# A minibinder against a DUF2247 protein from Lactobacillales

The target was a DUF2247 domain-containing protein from Lactobacillales, or possibly one domain of it. Its binding site combined helical surface with adjoining loops.

Target sequence: MNLMNLKEKKISYNWKTIYVGIIQNFFEPQVISDYAIELMELGKDDDFISELAWGVKSDNLQQVLFEIKSRYFPNLEEDDDDYKIEELKLRFVYLSKLADTISDDDDLLNKIAEFYNNNGYPEDMAEFINYMPQEVPTTKKGLIDRFHRFLDSENNKINEN

Starting minibinder: MRKKRTKAQEKYSELTLEDYREIFEKQMAAELEKILAEGDGELKAKKLREFIEHVKLWKRKAQ

Folding the sequences together gives this model.
């Protein structure tokens, strides 16, 4: 996933989005430099941003993430509402990308289950996971319909702020 | 009865509870291997707590 995916879904992003996205493994580290370049193109740069635009070495990633946090949101913690909002935005964009790029329903349901497994089994996703028993007999189409309703609900929550 | 009747991915309405139990057990065995390979003790502990809550959720849904 990259910044273009957020742009295509009209999801706003800033350094907080980039930070959370890397910590939670939605983004590769190169997204730091990508965003720094965007800021420079808009004339919103300083020495720090210019340095990030040149690139972030993998062995320096943790120090760079610490510096970004310290400069822009030093008090951000994982249980803060701001952190959770960024997680919801990133989850929505990622799952929307799966829906847009995977045409086979079995493949799509398998990828959704993989995300669920890798992200702590979020209970709000359990009703469309293909290896979980459901309260009523379900079909492949039924699970896909639930997933699309979930995405619509998530999009509305994000746009409500 | 033979264990393999239909492919789970294509005909969910034909799956028995025993089929779901077998699928879930295989899934969670793979998840546990990943969790136990985690080198960060705090992250491992968090993932184990999540794993346990997921097993509890499955048991409630299987009732």
């Amino acid at each position: 996933m990259n910044l273009m995916n957020l742009k295509e879904k009209k999801i706003s992003y800033n350094w907080k989005t980039i930070y959370v996205g890397i910590i939670q493994n939605f983004f590769e580290p190169q997204v730091i430099s990508d965003y720094a370049i965007e800021l420079m193109e808009l004339g919103k740069d300083d020495d720090f941003i210019s340095e990030l635009a040149w690139g972030v070495k993998s062995d320096n990633l943790q120090q760079v993430l610490f510096e970004i946090k310290s400069r822009y949101f030093p008090n951000l913690e994982e249980d803060d509402d701001d952190y959770k909002i960024e997680e919801l935005k990133l989850r929505f964009v990622y799952l929307s990308k799966l829906a847009d790029t995977i045409s086979d329903d079995d493949d799509l349901l398998n990828k959704i289950a993989e995300f669920y497994n890798n992200n702590g089994y979020p209970e709000d996703m359990a009703e469309f996971i293909n290896y979980m028993p459901q309260e009523v007999p379900t079909t492949k189409k039924g699970l896909i319909d639930r997933f699309h309703r979930f995405l619509d609900s998530e999009n509305n929550k994000i746009n409500e702020n | 009865m033979r264990k393999k009747r239909t492919k789970a991915q294509e005909k969910y309405s034909e799956l028995t509870l025993e089929d779901y139990r077998e699928i879930f057990e295989k899934q969670m065995a793979a998840e546990l291997e990943k969790i136990l390979a985690e080198g960060d003790g705090e992250l491992k502990a968090k993932k184990l707590r999540e794993f346990i809550e997921h097993v509890k959720l499955w048991k409630r849904k299987a009732q």

At the start, binder helices 2 and 3 gathered Tyr20, Phe24, His54, Leu57 and Trp58 around a target loop bearing Tyr131, Met132 and Pro133. To one side, binder Tyr12 and Ser13 met the target segment around Thr138. The binder had 63 residues, and every residue cited with a higher number belongs to the target.

All structures and effects described here are computational predictions, and real binding may differ.

## Y12V/K34F

Predicted affinity after Y12V/K34F was greatly reduced relative to the starting design, which remained the current lead. Binder Tyr12 had hydrogen-bonded to target Asn130 and lain against Leu109, Leu143 and Thr138 through Lys140, whereas valine only grazed Thr138. Phe34 found no lasting partner, and the backbone hydrogen bond from Ser13 to target Thr138 disappeared. Neither mutation could be blamed alone.

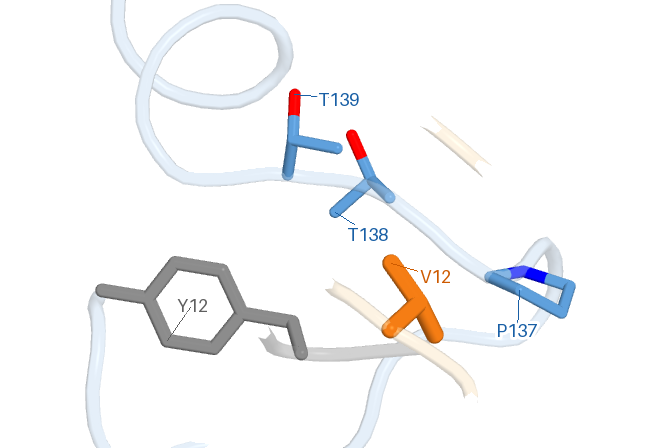
Y12V near target Pro137, Thr138 and Thr139, with the old binder overlaid on the new pose (old side chain gray, new orange, target residues blue). Here and below, any dashes link polar atoms that lie close in one sampled model; the text goes by what most predictions agree on, which may be fewer bonds.

## A62P

Carrying A62P, the binder was predicted to be far weaker than the current lead. Ala62 had only brushed target Pro133, yet the pose moved, costing some Tyr12 packing and the Ser13 backbone bond. Proline, which lacks an amide hydrogen, may have disturbed the end of helix 3.

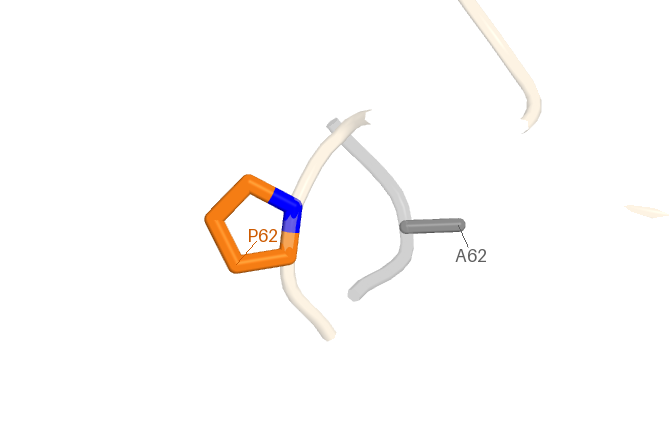
A62P, with the old binder overlaid on the new pose and no target residue near enough to draw.

## M28A/K61V

The bottom line on M28A/K61V was essentially unaffected binding in the model. Ala28 gave up methionine's contact with target Tyr121, while Val61 settled against Pro133 and Gln134, and binder Gln27 gained hydrogen bonds to Asn117 and Tyr131. Gains and losses may have cancelled, and the mutant was not kept.

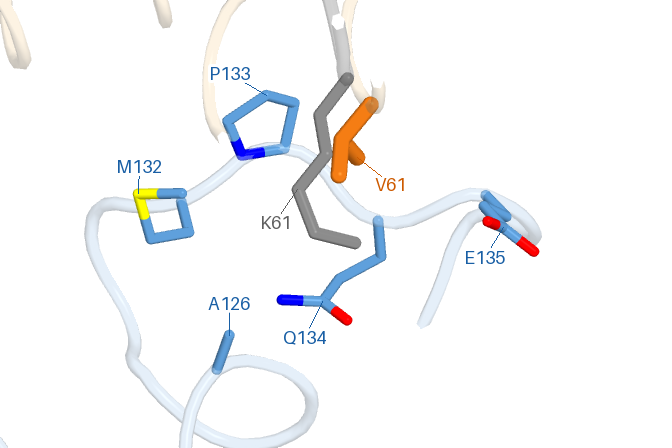
K61V beside target Met132, Pro133 and Gln134.

## E10H/F24M

Computed affinity after E10H/F24M fell sharply. His10 removed a like-charge pairing with target Asp106, in principle a benefit. However, Met24 reached Tyr131 without keeping phenylalanine's contact with Met132, and binder Glu31 lost its hydrogen bond to Tyr121. A flexible chain may have been a poor substitute for the ring.

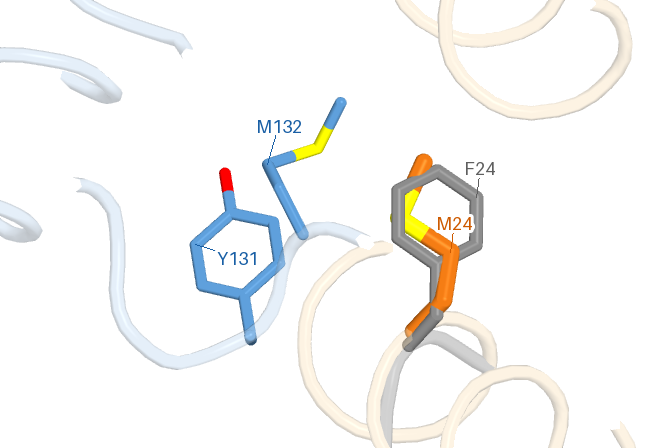
F24M beside target Tyr131 and Met132.

## E50A/H54Y

With E50A/H54Y, the binder was expected to be weaker than the current lead. In helix 3, Ala50 kept target Gly120 but lost Tyr121. Tyr54 hydrogen-bonded to Tyr131 instead of Tyr116 and no longer met Met132. The larger ring may have fitted less well, although its effect was not isolated.

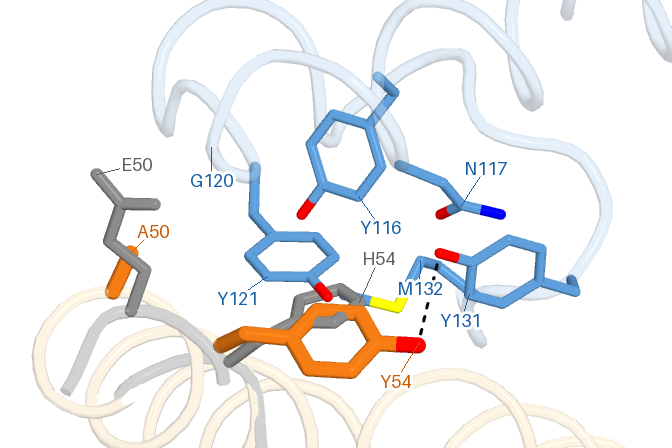
H54Y and E50A among target Tyr116, Gly120, Tyr121, Tyr131 and Met132.

## E10H/F24W

The verdict on E10H/F24W was poorer predicted binding. His10 again had no stable partner, and Trp24 contacted target Tyr131 but not Met132. The penalty was smaller than with E10H/F24M, suggesting that an aromatic ring suited this helix 2 position better than methionine did.

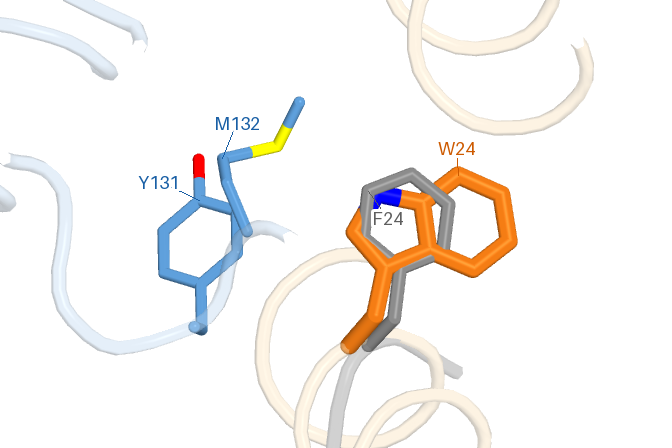
F24W beside target Tyr131 and Met132.

## S13L

Modelled affinity after S13L was much reduced. Ser13, in the loop after helix 1, had formed a backbone hydrogen bond with target Thr138, whereas leucine held no persistent contact. Since both residues offer the same backbone groups, the side chain probably acted by altering the loop's placement.

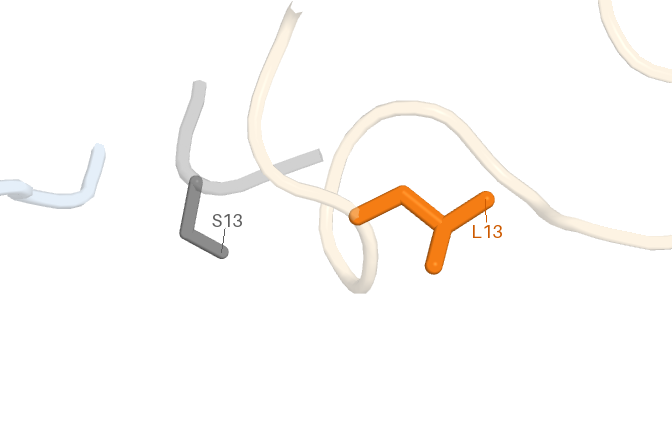
S13L, with the old binder overlaid on the new pose and no target residue within drawing range.

## F51L/K61E

Carrying F51L/K61E, the binder was predicted to be weaker than the current lead. Both helix 3 positions only skimmed the target before and after. The damage seemed indirect: binder Lys46 lost its salt bridge to target Glu78, and Tyr121 lost its packing with Met28 and its hydrogen bond with Glu31.

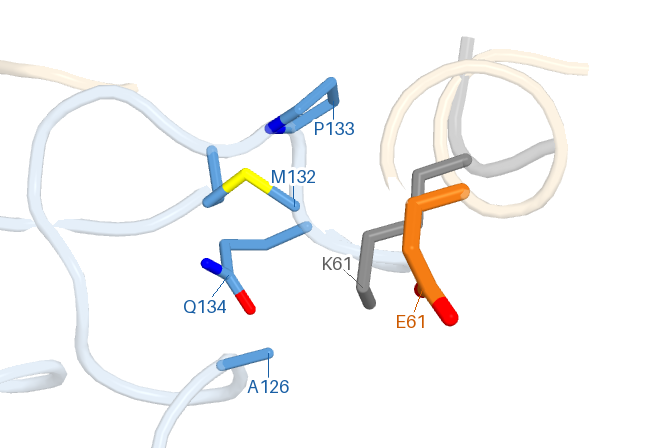
K61E near target Ala126, Met132, Pro133 and Gln134.

## Q9E

On balance, Q9E left predicted binding about the same. Gln9, in helix 1, had made only glancing contact with target Lys140, and glutamate made none that lasted. Little was apparently at stake, and the mutation was not retained.

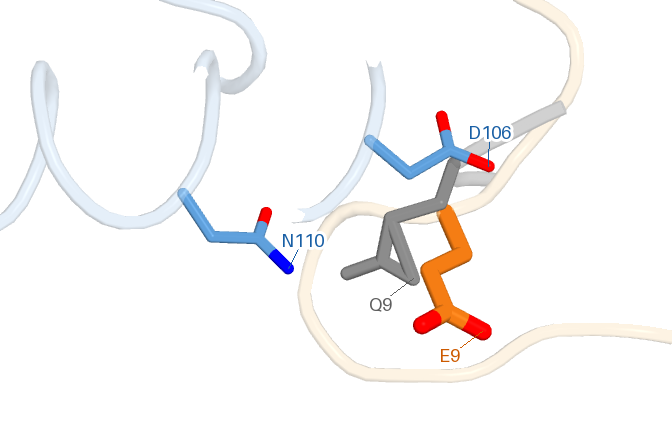
Q9E near target Asp106 and Asn110.

## F24E

Expected affinity after F24E dropped steeply. Phe24 had rested on target Tyr131 and Met132, and the mutant could not be placed reliably. Burying a carboxylate against these largely nonpolar side chains would plausibly be costly.

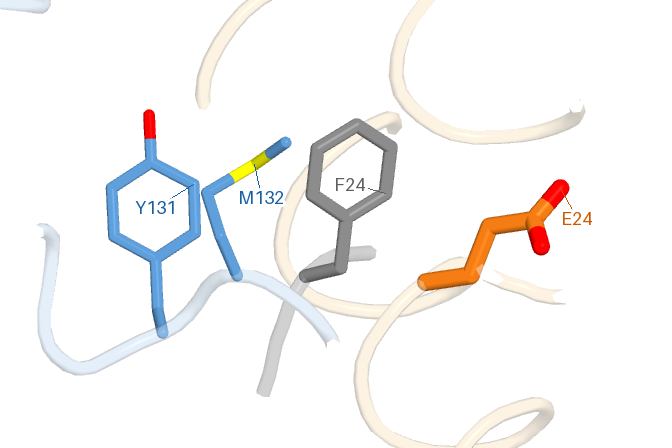
F24E with target Tyr131 and Met132.

## F24L

With F24L, the binder was computed to be far weaker than the current lead. Its placement was again uncertain, so new contacts could not be assigned. Together with the other substitutions here, this suggested that target Tyr131 and Met132 favored phenylalanine's size and flat shape over hydrophobicity alone.

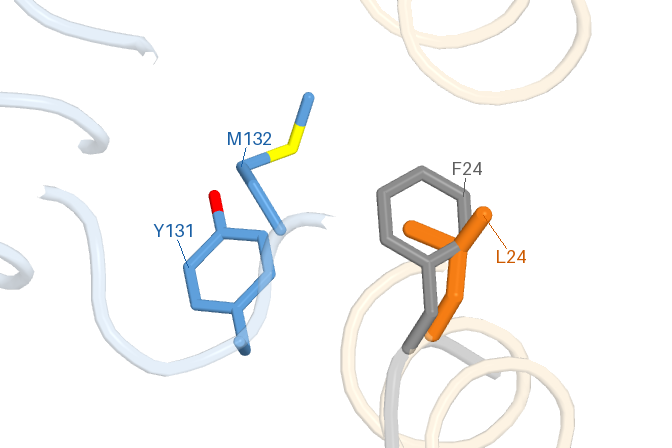
F24L with target Tyr131 and Met132.

## K34W

The net result of K34W was poorer modelled binding. Lys34, in helix 2, had lightly touched target Asn118, and tryptophan found no regular partner. So small a contact change did not explain the decline.

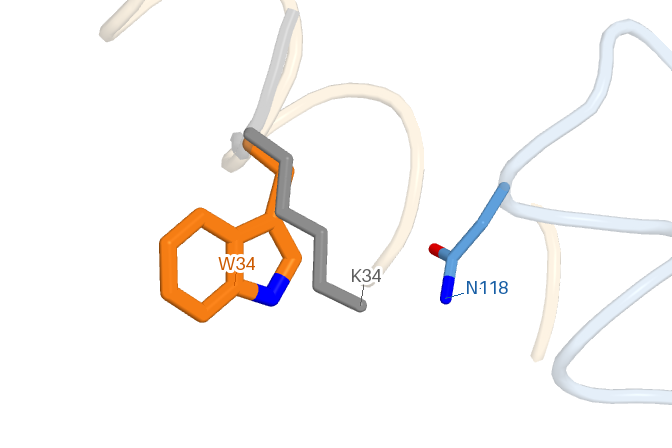
K34W near target Asn118.

## Y12N

Predicted affinity after Y12N improved, and this mutant became the current lead. Asn12 surrendered tyrosine's broad contacts and merely grazed target Thr139, but the binder repositioned. Its Leu15 replaced Ser13 as the backbone partner of Thr138 and leaned on Thr139, while Glu14 met Pro137.

The new loop arrangement apparently outweighed the losses, which included the contact between Phe24 and target Met132. Simply removing tyrosine was probably not the explanation, since valine, albeit alongside K34F, had brought no such benefit.

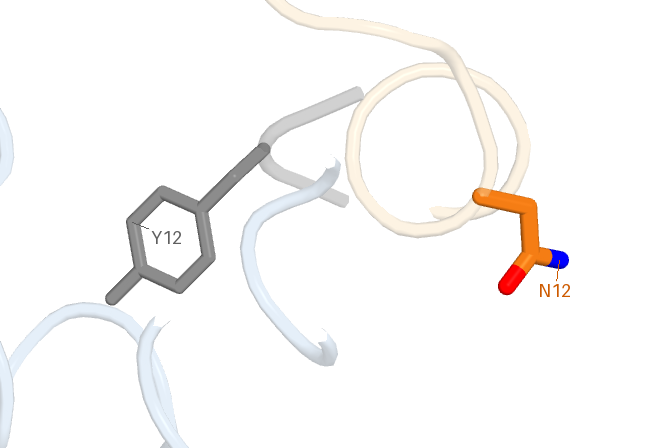
Y12N, with the old binder overlaid on the new pose and no target residue close enough to show.

## Q27H/E31Q

Carrying Q27H/E31Q, the binder was predicted to be stronger than the current lead, and both mutations were carried forward with Y12N. His27 preserved glutamine's hydrogen bond to target Asn117 and its contact with Tyr131, adding a hydrogen bond to Asn110 and packing against Asn110 and Ala113. One turn along helix 2, Gln31 hydrogen-bonded to Asn118 and the backbone of Asn117.

Imidazole offers both a flat face and polar nitrogens, and glutamine can donate hydrogen bonds where glutamate cannot. Both plausibly suited this asparagine-rich target helix, though their contributions were not separated.

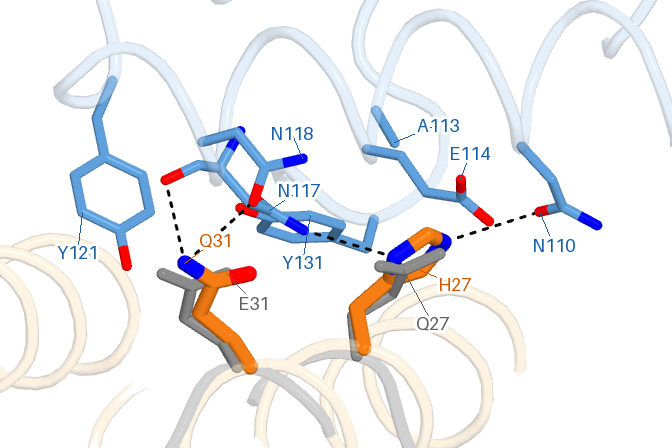
Q27H and E31Q with target Asn110, Ala113, Asn117, Asn118 and Tyr131.

## I23L

The bottom line on I23L was unaffected binding in the model. Either isomer lay against target Asn130 and Tyr131, so branching seemed unimportant at this helix 2 position. The current lead kept isoleucine.

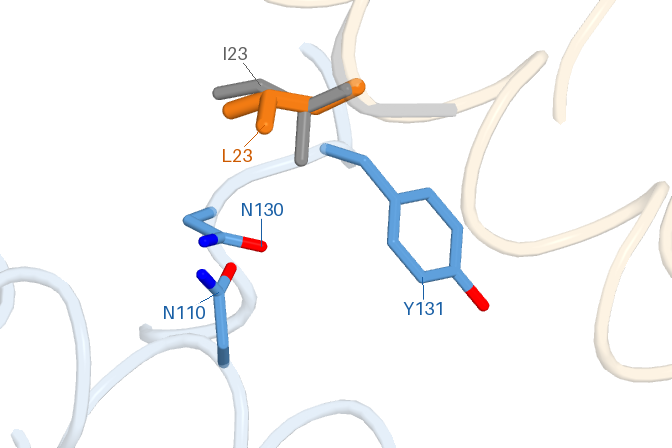
I23L near target Asn110, Asn130 and Tyr131.

## H54N/L57K

Computed affinity after H54N/L57K was severely reduced. His54 had nestled among target Tyr116, Tyr121, Tyr131 and Met132, hydrogen-bonding to Tyr131, while Leu57 covered Met132. The mutant had no dependable pose. Loss of the ring, the added charge, or both could have been responsible.

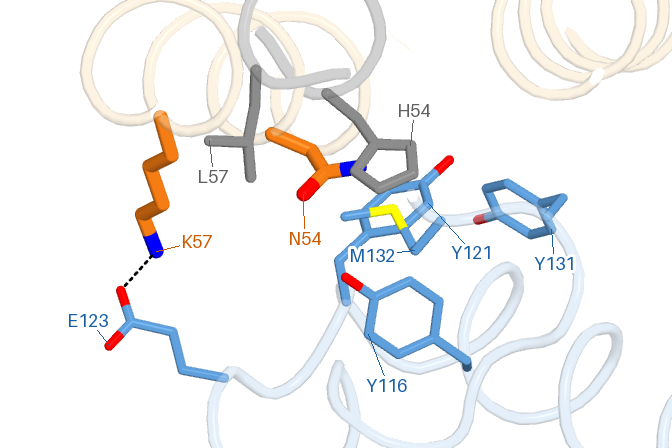
H54N and L57K with target Tyr116, Tyr121, Glu123, Tyr131 and Met132.

## Y20L/Q31F

With Y20L/Q31F, the binder was expected to be about as strong as the current lead, which stayed in place. Leu20 retained target Tyr131 and Pro133 but lost Asn130 and Met132. Phe31 lay across Asn117 and Asn118 without glutamine's hydrogen bonds, and His27 also lost its bond to Asn117. Packing by the new ring may have compensated, but the contacts did not clearly explain this tolerance.

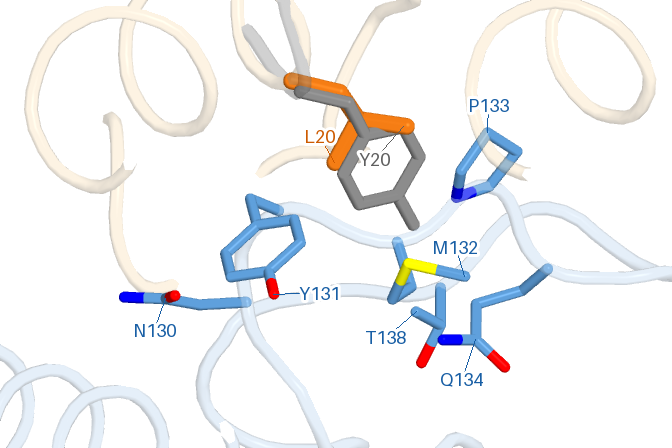
Y20L near target Asn130, Tyr131, Met132 and Pro133.

## L57K

The verdict on L57K was much poorer predicted binding. Lysine traded leucine's contact with target Met132 for a salt bridge to Glu123. The pose changed, and binder Leu15 lost its backbone bond to Thr138 and its hold on Lys140 and Leu143. The ion pair may have favored an orientation that compromised the loop.

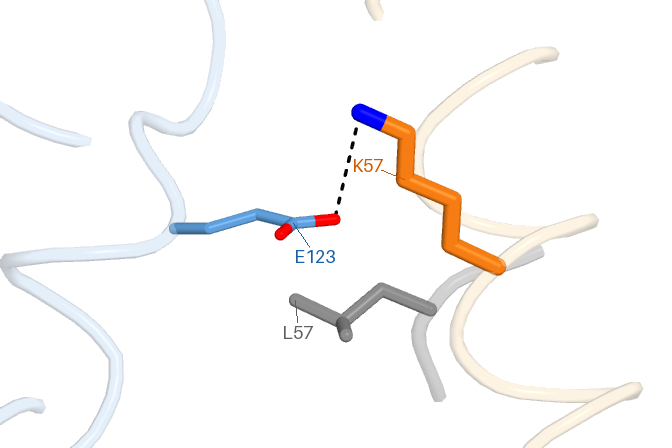
L57K beside target Glu123, with the old binder overlaid on the new pose.

## L15K

Modelled affinity after L15K fell greatly. Lys15 kept the backbone bond to target Thr138 but lost leucine's packing against Thr139, Lys140 and Leu143, and binder His27 no longer packed against Asn110. The backbone bond alone thus seemed insufficient without a nonpolar side chain to support it.

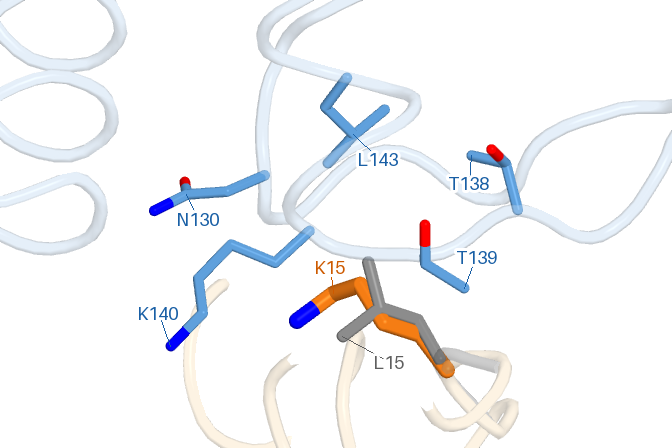
L15K near target Thr138, Thr139, Lys140 and Leu143.

## Y12N/Q27H/E31Q

The best design overall carried Y12N/Q27H/E31Q. It was predicted to bind far better than the starting design, with a confidently modelled interface.

Final sequence: MRKKRTKAQEKNSELTLEDYREIFEKHMAAQLEKILAEGDGELKAKKLREFIEHVKLWKRKAQ

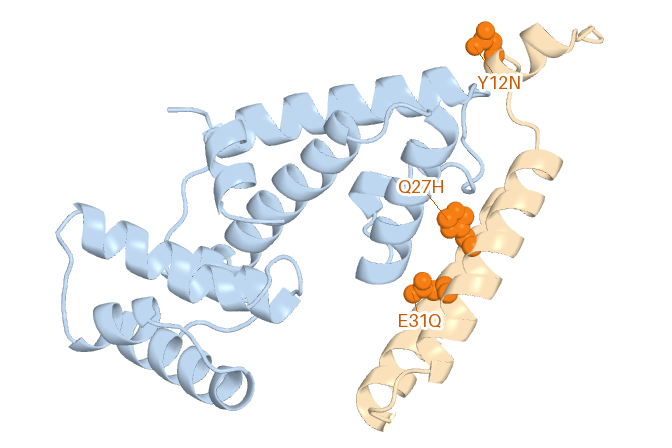
The whole final complex, with the target pale blue, the binder pale orange and the side chains changed by Y12N/Q27H/E31Q as orange spheres.

## What the target favored

The predictions favored a largely aromatic and nonpolar enclosure for target Tyr131, Met132 and Pro133, supplied by binder Tyr20, Ile23, Phe24, His54, Leu57 and Trp58. Phenylalanine at 24 and leucine at 57 were preferred to the alternatives tried. Histidine also appeared preferable at 54, though it was changed only in double mutants, and Trp58 was never varied. Leucine was tolerated at 23 and, alongside Q31F, at 20.

On one flank, the models favored asparagine at binder position 12 and leucine at 15, the latter pairing its backbone with target Thr138 while its side chain reached Leu143. On the other, they favored His27 and Gln31 together against the target's asparagines, with some latitude at 31.

The predictions argued against charged side chains at binder positions 15, 24 and 57, even when a salt bridge resulted. In the starting design, they also disfavored leucine at 13, tryptophan at 34 and proline at 62, a reminder that side chains with little direct contact could still affect the whole interface.